# Editing a nanobody against a GYD domain-containing protein

The target is a GYD domain-containing protein from Pseudomonadota.

Target sequence: MSYVTVSNWNLESWDDSMLGIAQDKFVPMIQALGATTVSMVRTGDLSMMVVTHYPDGETAKIAAEKISEIRSEAAAEFSMSLVSVQAGEVLASG

Starting nanobody, numbered sequentially along its chain: QVQLQESGGGLVQAGGSLRLSCAASGSSISGKIVGWYRQAPGKQREFVAISFRSFPVYAGSVKGRFTISRDNAKNTVYLQMNSLEPEDTAVYYCNVLIKGRDYWGQGTQVTVSA

Structure prediction before any mutation:
């Protein structure tokens, strides 16, 4: 069954230049660890959500430590803070 | 001003090896995300390898064949490319992310002949 992680973030400030960096570096890095899709979603003036799909929970489990390190680097590089992480199997989709 | 200079590209036969170097000036790469990207004719630039807190991340097509490394004292990033295939033919660019800003080198051509 496919598997999804969702991380929520607060930002100190919004800078559109970080979107190109996210697209060129962080998305491919996460995909190289086994993610099938990565979506970075603006949820407020200074908040965003990262939704990552994996083909299964084992792929997500194997990636988890390196994903945590990527999150720490993103936090430092873009001056943002991780608020929460939720994860689970996809029970239904379309 | 941050500048990146690649070297080590060239023509090599399939199965061969090359080592690319990227010397940085104007800022330290210590503690920074550094990486290699490549662009083949008619294709979009693609990620090859990123050195991230002393552990690497690789594109699936090069995993097991390419190794990224760095020497912070020399302010230099390396890409060791082994078991080269014609599909590895591209211009290779090094990259460093510093204070939220990307810096790119001019690129070095790698050509792998059958």
């Amino acid at each position: 069954m496919s598997y999804v992680t969702v991380s929520n973030w607060n930002l100190e400030s919004w800078d559109d230049s970080m979107l190109g960096i996210a697209q060129d570096k962080f998305v491919p890095m996460i995909q190289a660890l086994g993610a099938t899709t990565v979506s970075m979603v603006r949820t407020g003036d200074l908040s965003m959500m990262v939704v990552t799909h994996y083909p299964d929970g084992e792929t997500a489990k194997i990636a988890a430590e390196k994903i945590s390190e990527i999150r720490s680097e993103a936090a430092a590089e873009f001056s943002m803070s991780l608020v929460s992480v939720q994860a689970g199997e996809v029970l239904a989709s379309g | 001003q941050v500048q990146l200079q690649e070297s080590g590209g060239g023509l090599v036969q399939a199965g061969g090896s090359l080592r690319l170097s990227c010397a940085a000036s104007g800022s330290s790469i210590s503690g920074k995300i550094v990486g290699w990207y490549r662009q083949a004719p008619g294709k979009q630039r693609e990620f090859v390898a990123i050195s991230f807190r002393s552990f690497p991340v690789y594109a699936g097509s090069v995993k097991g064949r390419f190794t990224i490394s760095r020497d912070n004292a020399k302010n230099t990033v390396y890409l060791q490319m082994n078991s080269l295939e014609p599909e590895d033919t591209a211009v290779y660019y090094c990259n460093v992310l510093i204070k939220g800003r990307d810096y790119w080198g001019q690129g070095t051509q790698v050509t792998v002949s059958a």

Nothing here is measured in a laboratory: all structures and effects on binding are computational predictions.

## R53G + V57L + L97I

Problem: Does R53G + V57L + L97I favour binding or disfavour it, compared with the reference (the best design so far, here the starting nanobody)?

Solution: It strongly disfavours predicted binding, so the reference stays. There, CDR2 residue R53 forms a salt bridge with target E73, and V57 rests against target M29 and A32. In CDR3, L97 touches target I21, K25, F26 and E77. Glycine cannot make that salt bridge, and the other edits reshape two hydrophobic contacts. The mutant has no reliable pose, so we cannot apportion blame.

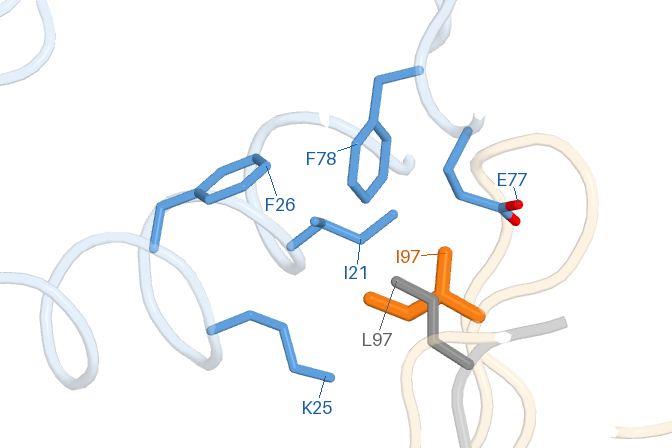
L97I beside target I21, K25, F26, E77 and F78, with the old side chain gray, the new one orange and target residues blue. Each close-up shows one of several predicted models, with close polar atoms joined by dashes; a bond that most other predictions lack is treated as absent in the text.

## F52Y

Problem: After F52Y, how well does this binder bind?

Solution: Probably about as well as before, and the edit is not kept. F52 in CDR2 lies against target E69, I70 and E73. Tyrosine preserves these contacts, reaches target M29 and hydrogen-bonds to the backbone of E69. Other packing shifts, with binder F47 leaving target A32. An extra hydrogen bond need not pay, since polar groups must give up water to form it.

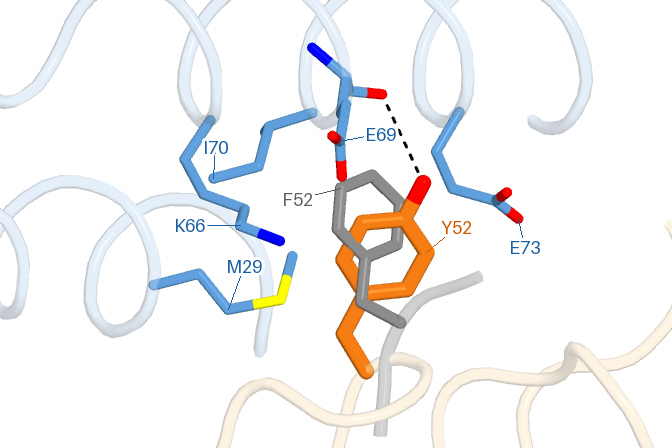
F52Y with target M29, K66, E69, I70 and E73.

## S54D + K99R

Problem: Is the S54D + K99R mutant going to bind the target worse?

Solution: No, it is predicted to bind better, and it becomes the reference. In CDR3, K99 only grazes target E77, whereas R99 hydrogen-bonds to it through its own backbone. Position 54 in CDR2 makes no lasting contact as either serine or aspartate. Binder I50 gains target P28 and binder F55 gains target M29, although binder F47 loses target A32. The loops may sit better, but neither edit can claim the gain alone.

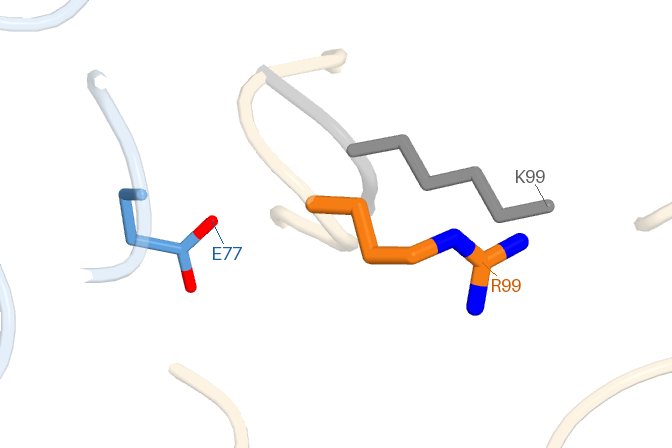
K99R next to target E77.

## L97I + I98L + R99K

Problem: A basic question: what does L97I + I98L + R99K do to affinity for the target?

Solution: It reduces predicted affinity, and these CDR3 edits are dropped. I97 keeps target K25 and E77 but loses I21 and F26. Position 98 still only brushes E77, and K99 retains the backbone hydrogen bond, which therefore does not require arginine. Binder N95 loses its hydrogen bond to target K25, while binder K32 gains a salt bridge with E77. Isoleucine branches closer to the backbone than leucine and may fit this hydrophobic patch less well.

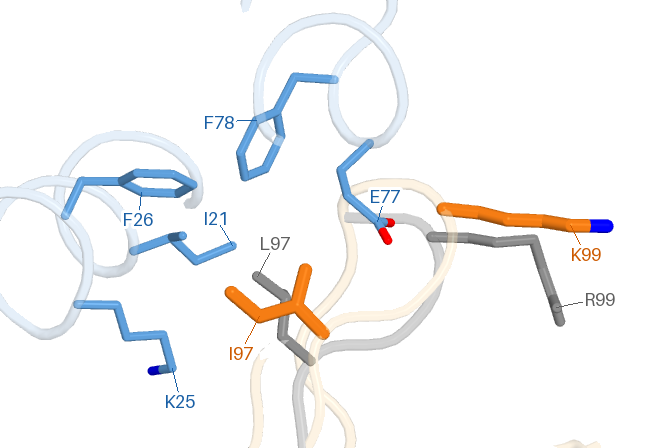
L97I + R99K among target I21, K25, F26, E77 and F78.

## I98L

Problem: Judge the I98L mutant: does binding to the target drop?

Solution: No, predicted binding holds steady, and the reference is unchanged. Either side chain at this CDR3 position hardly meets target E77. Binder I33 picks up target M29, and binder G100 makes a backbone-to-backbone hydrogen bond with E77, without evident benefit. The previous loss thus more likely comes from L97I, R99K or both.

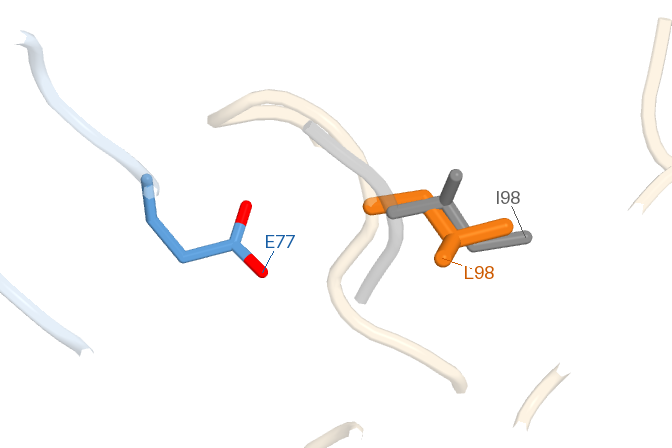
I98L near target E77.

## R53N + V57A + L97Y

Problem: Briefly: R53N + V57A + L97Y and binding?

Solution: They severely impair predicted binding and are discarded. In the current reference, binder R53 pairs with target E69, and binder V57 covers target P28, M29 and A32. Asparagine removes the charge, alanine shrinks the hydrophobic contact, and tyrosine puts a bulky ring where L97 meets target I21 and F26. With no dependable pose, each remains only a possible cause.

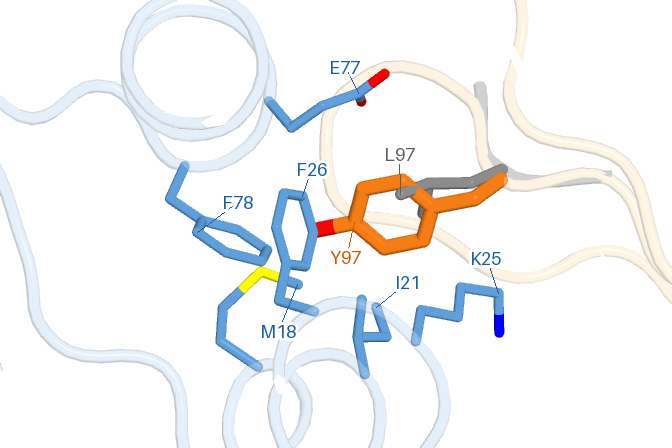
L97Y overlaid on the reference's pose, with target M18, I21, K25, F26, E77 and F78.

## F55Y + L97D + D102T

Problem: Does F55Y + L97D + D102T favour binding or disfavour it?

Solution: It heavily disfavours predicted binding, and we keep the reference. F55 in CDR2 lies against target M29, A32, L33 and K66. D102 in CDR3 touches target I21 and forms a salt bridge with target K25, which threonine cannot do. Aspartate at 97 would bring a charge to a hydrophobic patch beside the acidic target E77. These are plausible costs, but no trustworthy pose emerges to check them against.

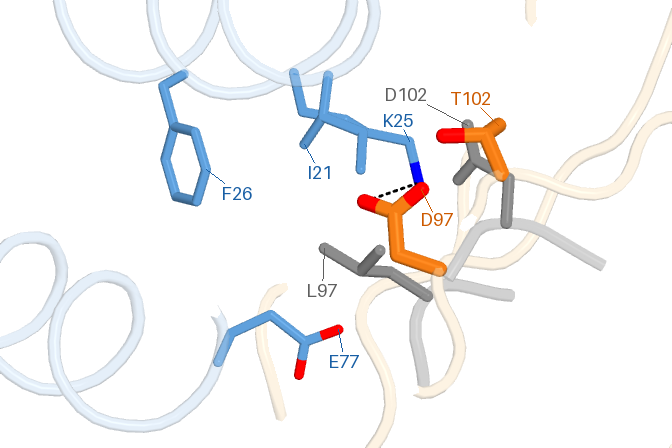
L97D + D102T with target I21, K25, F26 and E77.

## V57I + G100M

Problem: After V57I + G100M, how well does this binder bind?

Solution: Probably less well than before, so neither edit is kept. M100 in CDR3 retains glycine's backbone hydrogen bond to target E77 and adds packing against target D15, M18, I21, E77 and F78. However, I57 holds only target M29, losing P28 and A32. The salt bridge from binder R53 to target E69 disappears, and binder D102 approaches the like-charged target D24. New contacts at one loop apparently fail to repay losses elsewhere.

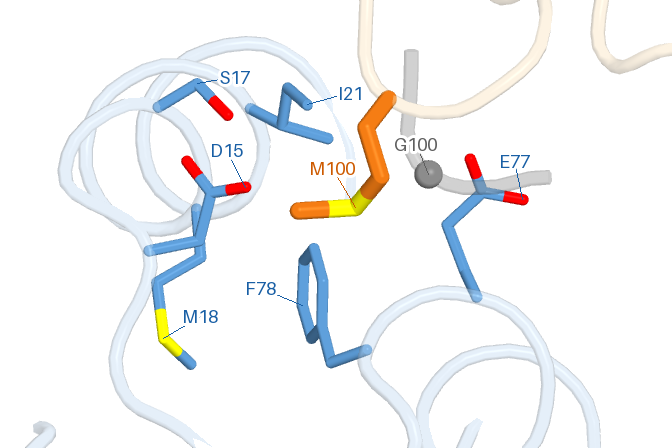
G100M among target D15, S17, M18, I21, E77 and F78.

## I33L + F52Y + R99A

Problem: Is the I33L + F52Y + R99A mutant going to bind the target worse?

Solution: Yes, far worse in the prediction, and it is set aside. The nanobody docks differently. Its CDR1 residue 33 moves from target F26 and E73 to target A32, L33 and K66. Y52 leaves target E69, I70 and E73 to lie on P28, M29 and A32, and A99 has no stable contact. Since F52Y alone is tolerated in the starting design, suspicion falls on the other edits or the combination.

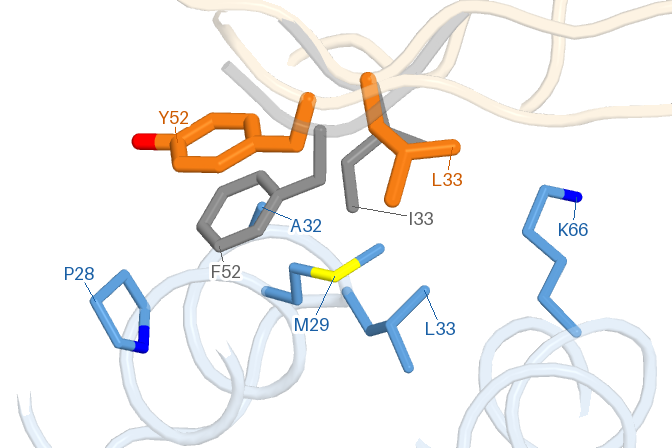
F52Y + I33L, with the reference binder overlaid on the mutant's pose, beside target P28, M29, A32, L33 and K66.

## P56L

Problem: Another simple question: what does P56L do to affinity for the target?

Solution: It raises predicted affinity, giving a new reference. Neither proline nor leucine at this CDR2 position touches the target consistently, so contacts do not explain the gain. Proline restricts the backbone, and replacing it may let the neighbouring F55 and V57 settle more comfortably.

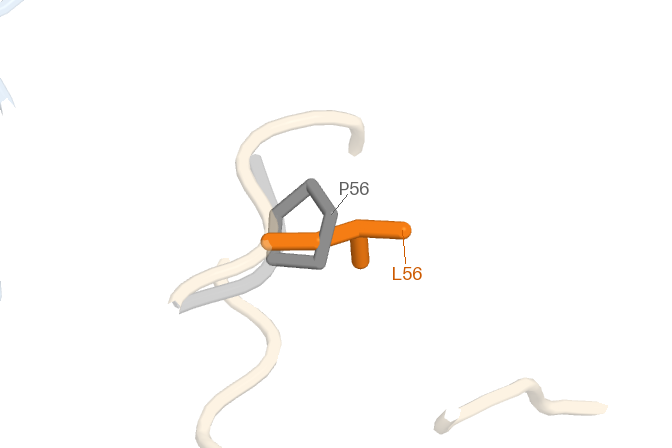
P56L, with no target residue close enough to be drawn.

## I50G + F52Y

Problem: Judge the I50G + F52Y mutant: does binding to the target drop?

Solution: Yes, predicted binding drops sharply, and the reference stands. I50 in CDR2 nestles against target K25, P28 and M29, while F52 covers target M29, E69, I70 and E73. The mutant finds no convincing pose. Given the earlier tolerance of F52Y, the likelier cause is glycine, which leaves no side chain to fill the space at 50.

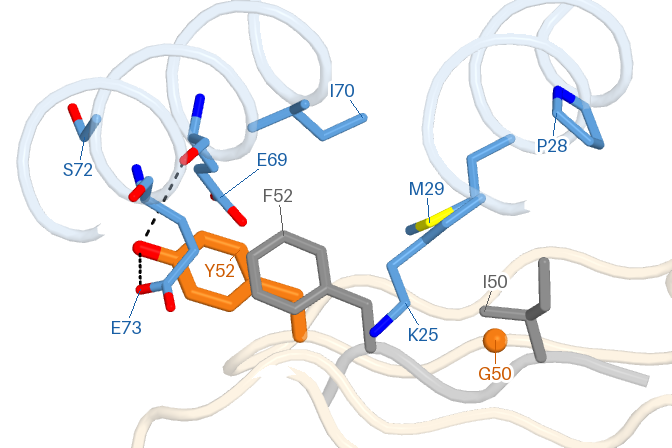
F52Y + I50G with target K25, P28, M29, E69, I70, S72 and E73.

## I50Y

Problem: In brief: I50Y and binding?

Solution: It greatly impairs predicted binding and is not kept. Tyrosine still touches target K25 and hydrogen-bonds to the backbone of target D24, but gives up P28 and M29. Binder F52 also loses target I70, and binder D102 loses target I21. Together with the glycine mutant, this suggests that position 50 needs a medium-sized hydrophobic side chain.

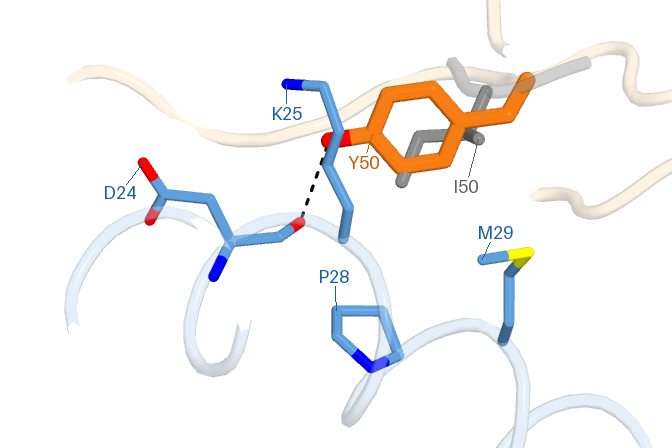
I50Y beside target D24, K25, P28 and M29.

## V57I + L97I

Problem: Does V57I + L97I favour binding or disfavour it?

Solution: It disfavours predicted binding by a wide margin, leaving the reference in place. I57 touches target M29 and A32, just as valine does in this reference. I97, however, keeps only target K25 and loses I21, F26 and E77. Binder F47 and I50 both come away from target P28. The lost I21 and F26 contacts echo the earlier I97 pose, though L97I is not isolated here either.

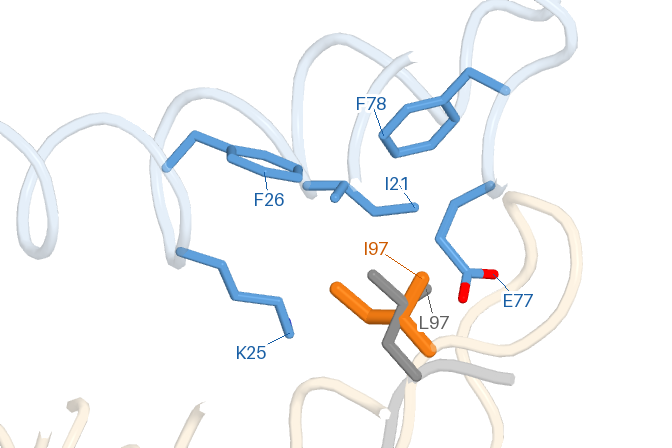
L97I with target I21, K25, F26, E77 and F78.

## I33K + L97F + R99G

Problem: After I33K + L97F + R99G, how well does this binder bind?

Solution: Probably far less well than before, and we keep the reference. Lysine brings a charge to where binder I33 rests on target K25, F26 and E73. Phenylalanine substitutes a rigid ring for L97, and glycine may loosen the backbone that bonds to target E77. No pose is reliable enough to separate these effects.

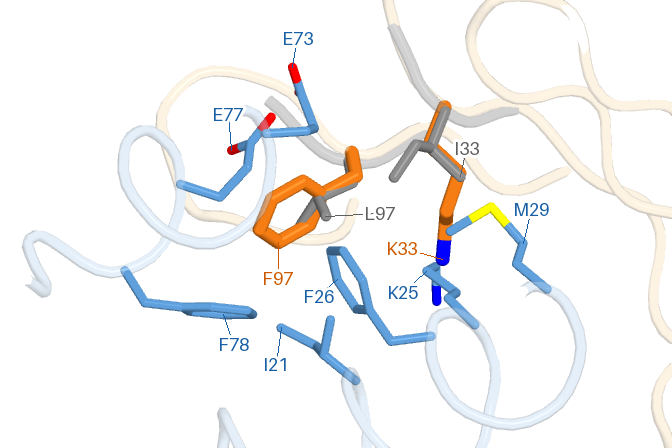
L97F + I33K overlaid on the reference's pose, with target I21, K25, F26, M29, E73, E77 and F78.

## K32R + F52W + F55M

Problem: Is the K32R + F52W + F55M mutant going to bind the target worse?

Solution: No, it is expected to bind better, and all three edits enter the reference. W52 keeps phenylalanine's contacts with target M29, E69, I70 and E73, and M55 keeps those with target M29, L33 and K66. Binder residue 32 in CDR1 has no persistent contact before or after. A broader ring and a flexible methionine may fit the same surface more closely, but the unchanged partners do not explain the gain or single out an edit.

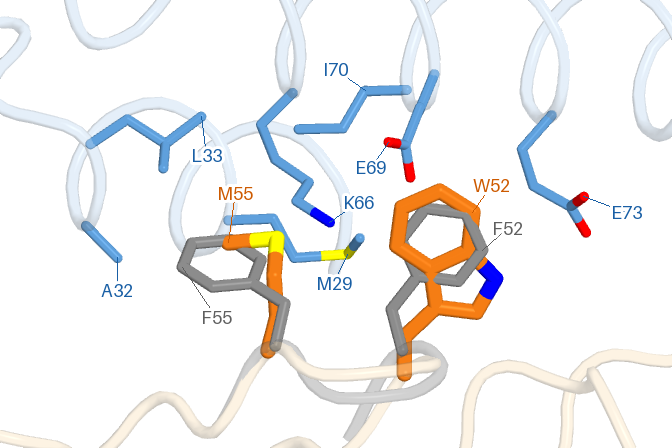
F52W + F55M with target M29, A32, L33, K66, E69, I70 and E73.

## V57W

Problem: Back to basics: what does V57W do to affinity for the target?

Solution: It reduces predicted affinity greatly and is dropped. Tryptophan keeps target M29 and A32 and hydrogen-bonds to the M29 backbone, but both it and binder I50 lose target P28. Binder D54 loses the salt bridge it now makes with target K66 in the reference, and binder D102 nears the like-charged target D24. The large ring probably displaces CDR2 from a site that suits valine.

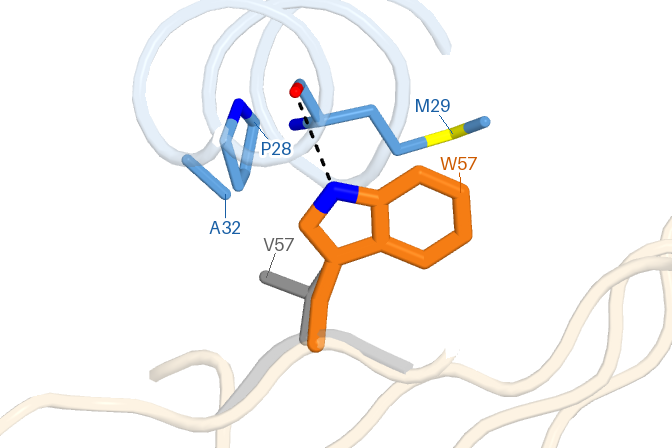
V57W against target P28, M29 and A32.

## I33M + R53K + L97R

Problem: Judge the I33M + R53K + L97R mutant: does binding to the target drop?

Solution: Yes, predicted binding drops steeply, and the reference remains. Methionine reshapes the contact of binder I33 with target K25, F26 and M29. Lysine keeps the charge that R53 offers target E69, but with shorter reach. Arginine at 97 would put a positive charge beside target K25 and the hydrophobic I21 and F26. Without a credible pose, the cause stays uncertain.

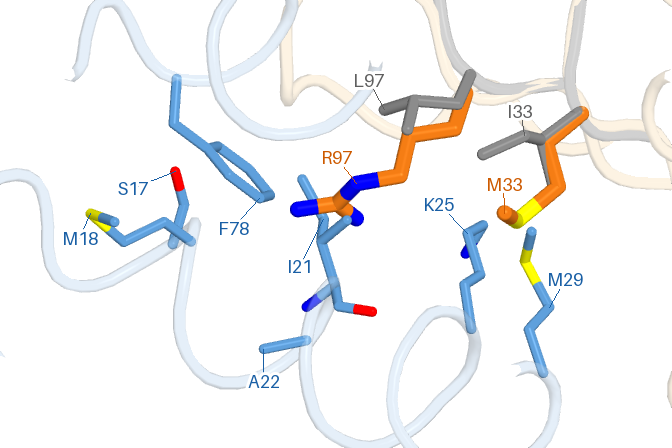
L97R + I33M overlaid on the reference's pose, with target S17, M18, I21, A22, K25, M29 and F78.

## What this target wants from a binder

The best design carries K32R + F52W + S54D + F55M + P56L + K99R. It is predicted to bind far better than the starting nanobody, with a confidently modelled interface.

Final sequence: QVQLQESGGGLVQAGGSLRLSCAASGSSISGRIVGWYRQAPGKQREFVAISWRDMLVYAGSVKGRFTISRDNAKNTVYLQMNSLEPEDTAVYYCNVLIRGRDYWGQGTQVTVSA

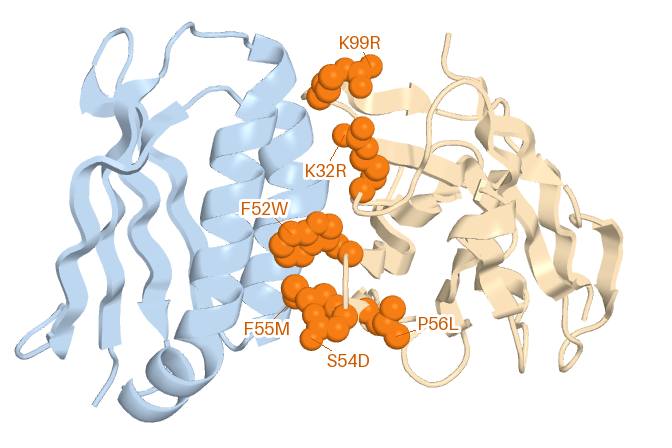
The whole final complex, with the target pale blue, the binder pale orange and side chains that differ from the start as orange spheres.

The predictions favour closely fitted hydrophobic side chains against the target's helices. Binder I33, I50 and V57, helped by framework F47, cover the stretch around target K25, F26, P28, M29 and A32. Binder L97 reaches target I21 and F26, and every mutant replacing it fares worse, although always with other edits present. Position 52 suits an aromatic ring over target M29, E69, I70 and E73, and position 55 suits methionine or phenylalanine against target M29, L33 and K66.

Around this core, the favoured design pairs binder R53 with target E69, D54 with target K66, and D102 with target K25. Binder N95 also hydrogen-bonds to K25, framework Y37 bonds to the backbone of target D24, and the backbones of R99 and G100 hold target E77. Leucine is preferred to proline at binder position 56, despite making no steady contact.

The predictions argue against large rings at 50 or 57, and less directly against glycine at 50, charges at 33 or 97, and even isoleucine at 97. They do not favour gaining a hydrogen bond or extra packing at the expense of the existing hydrophobic fit.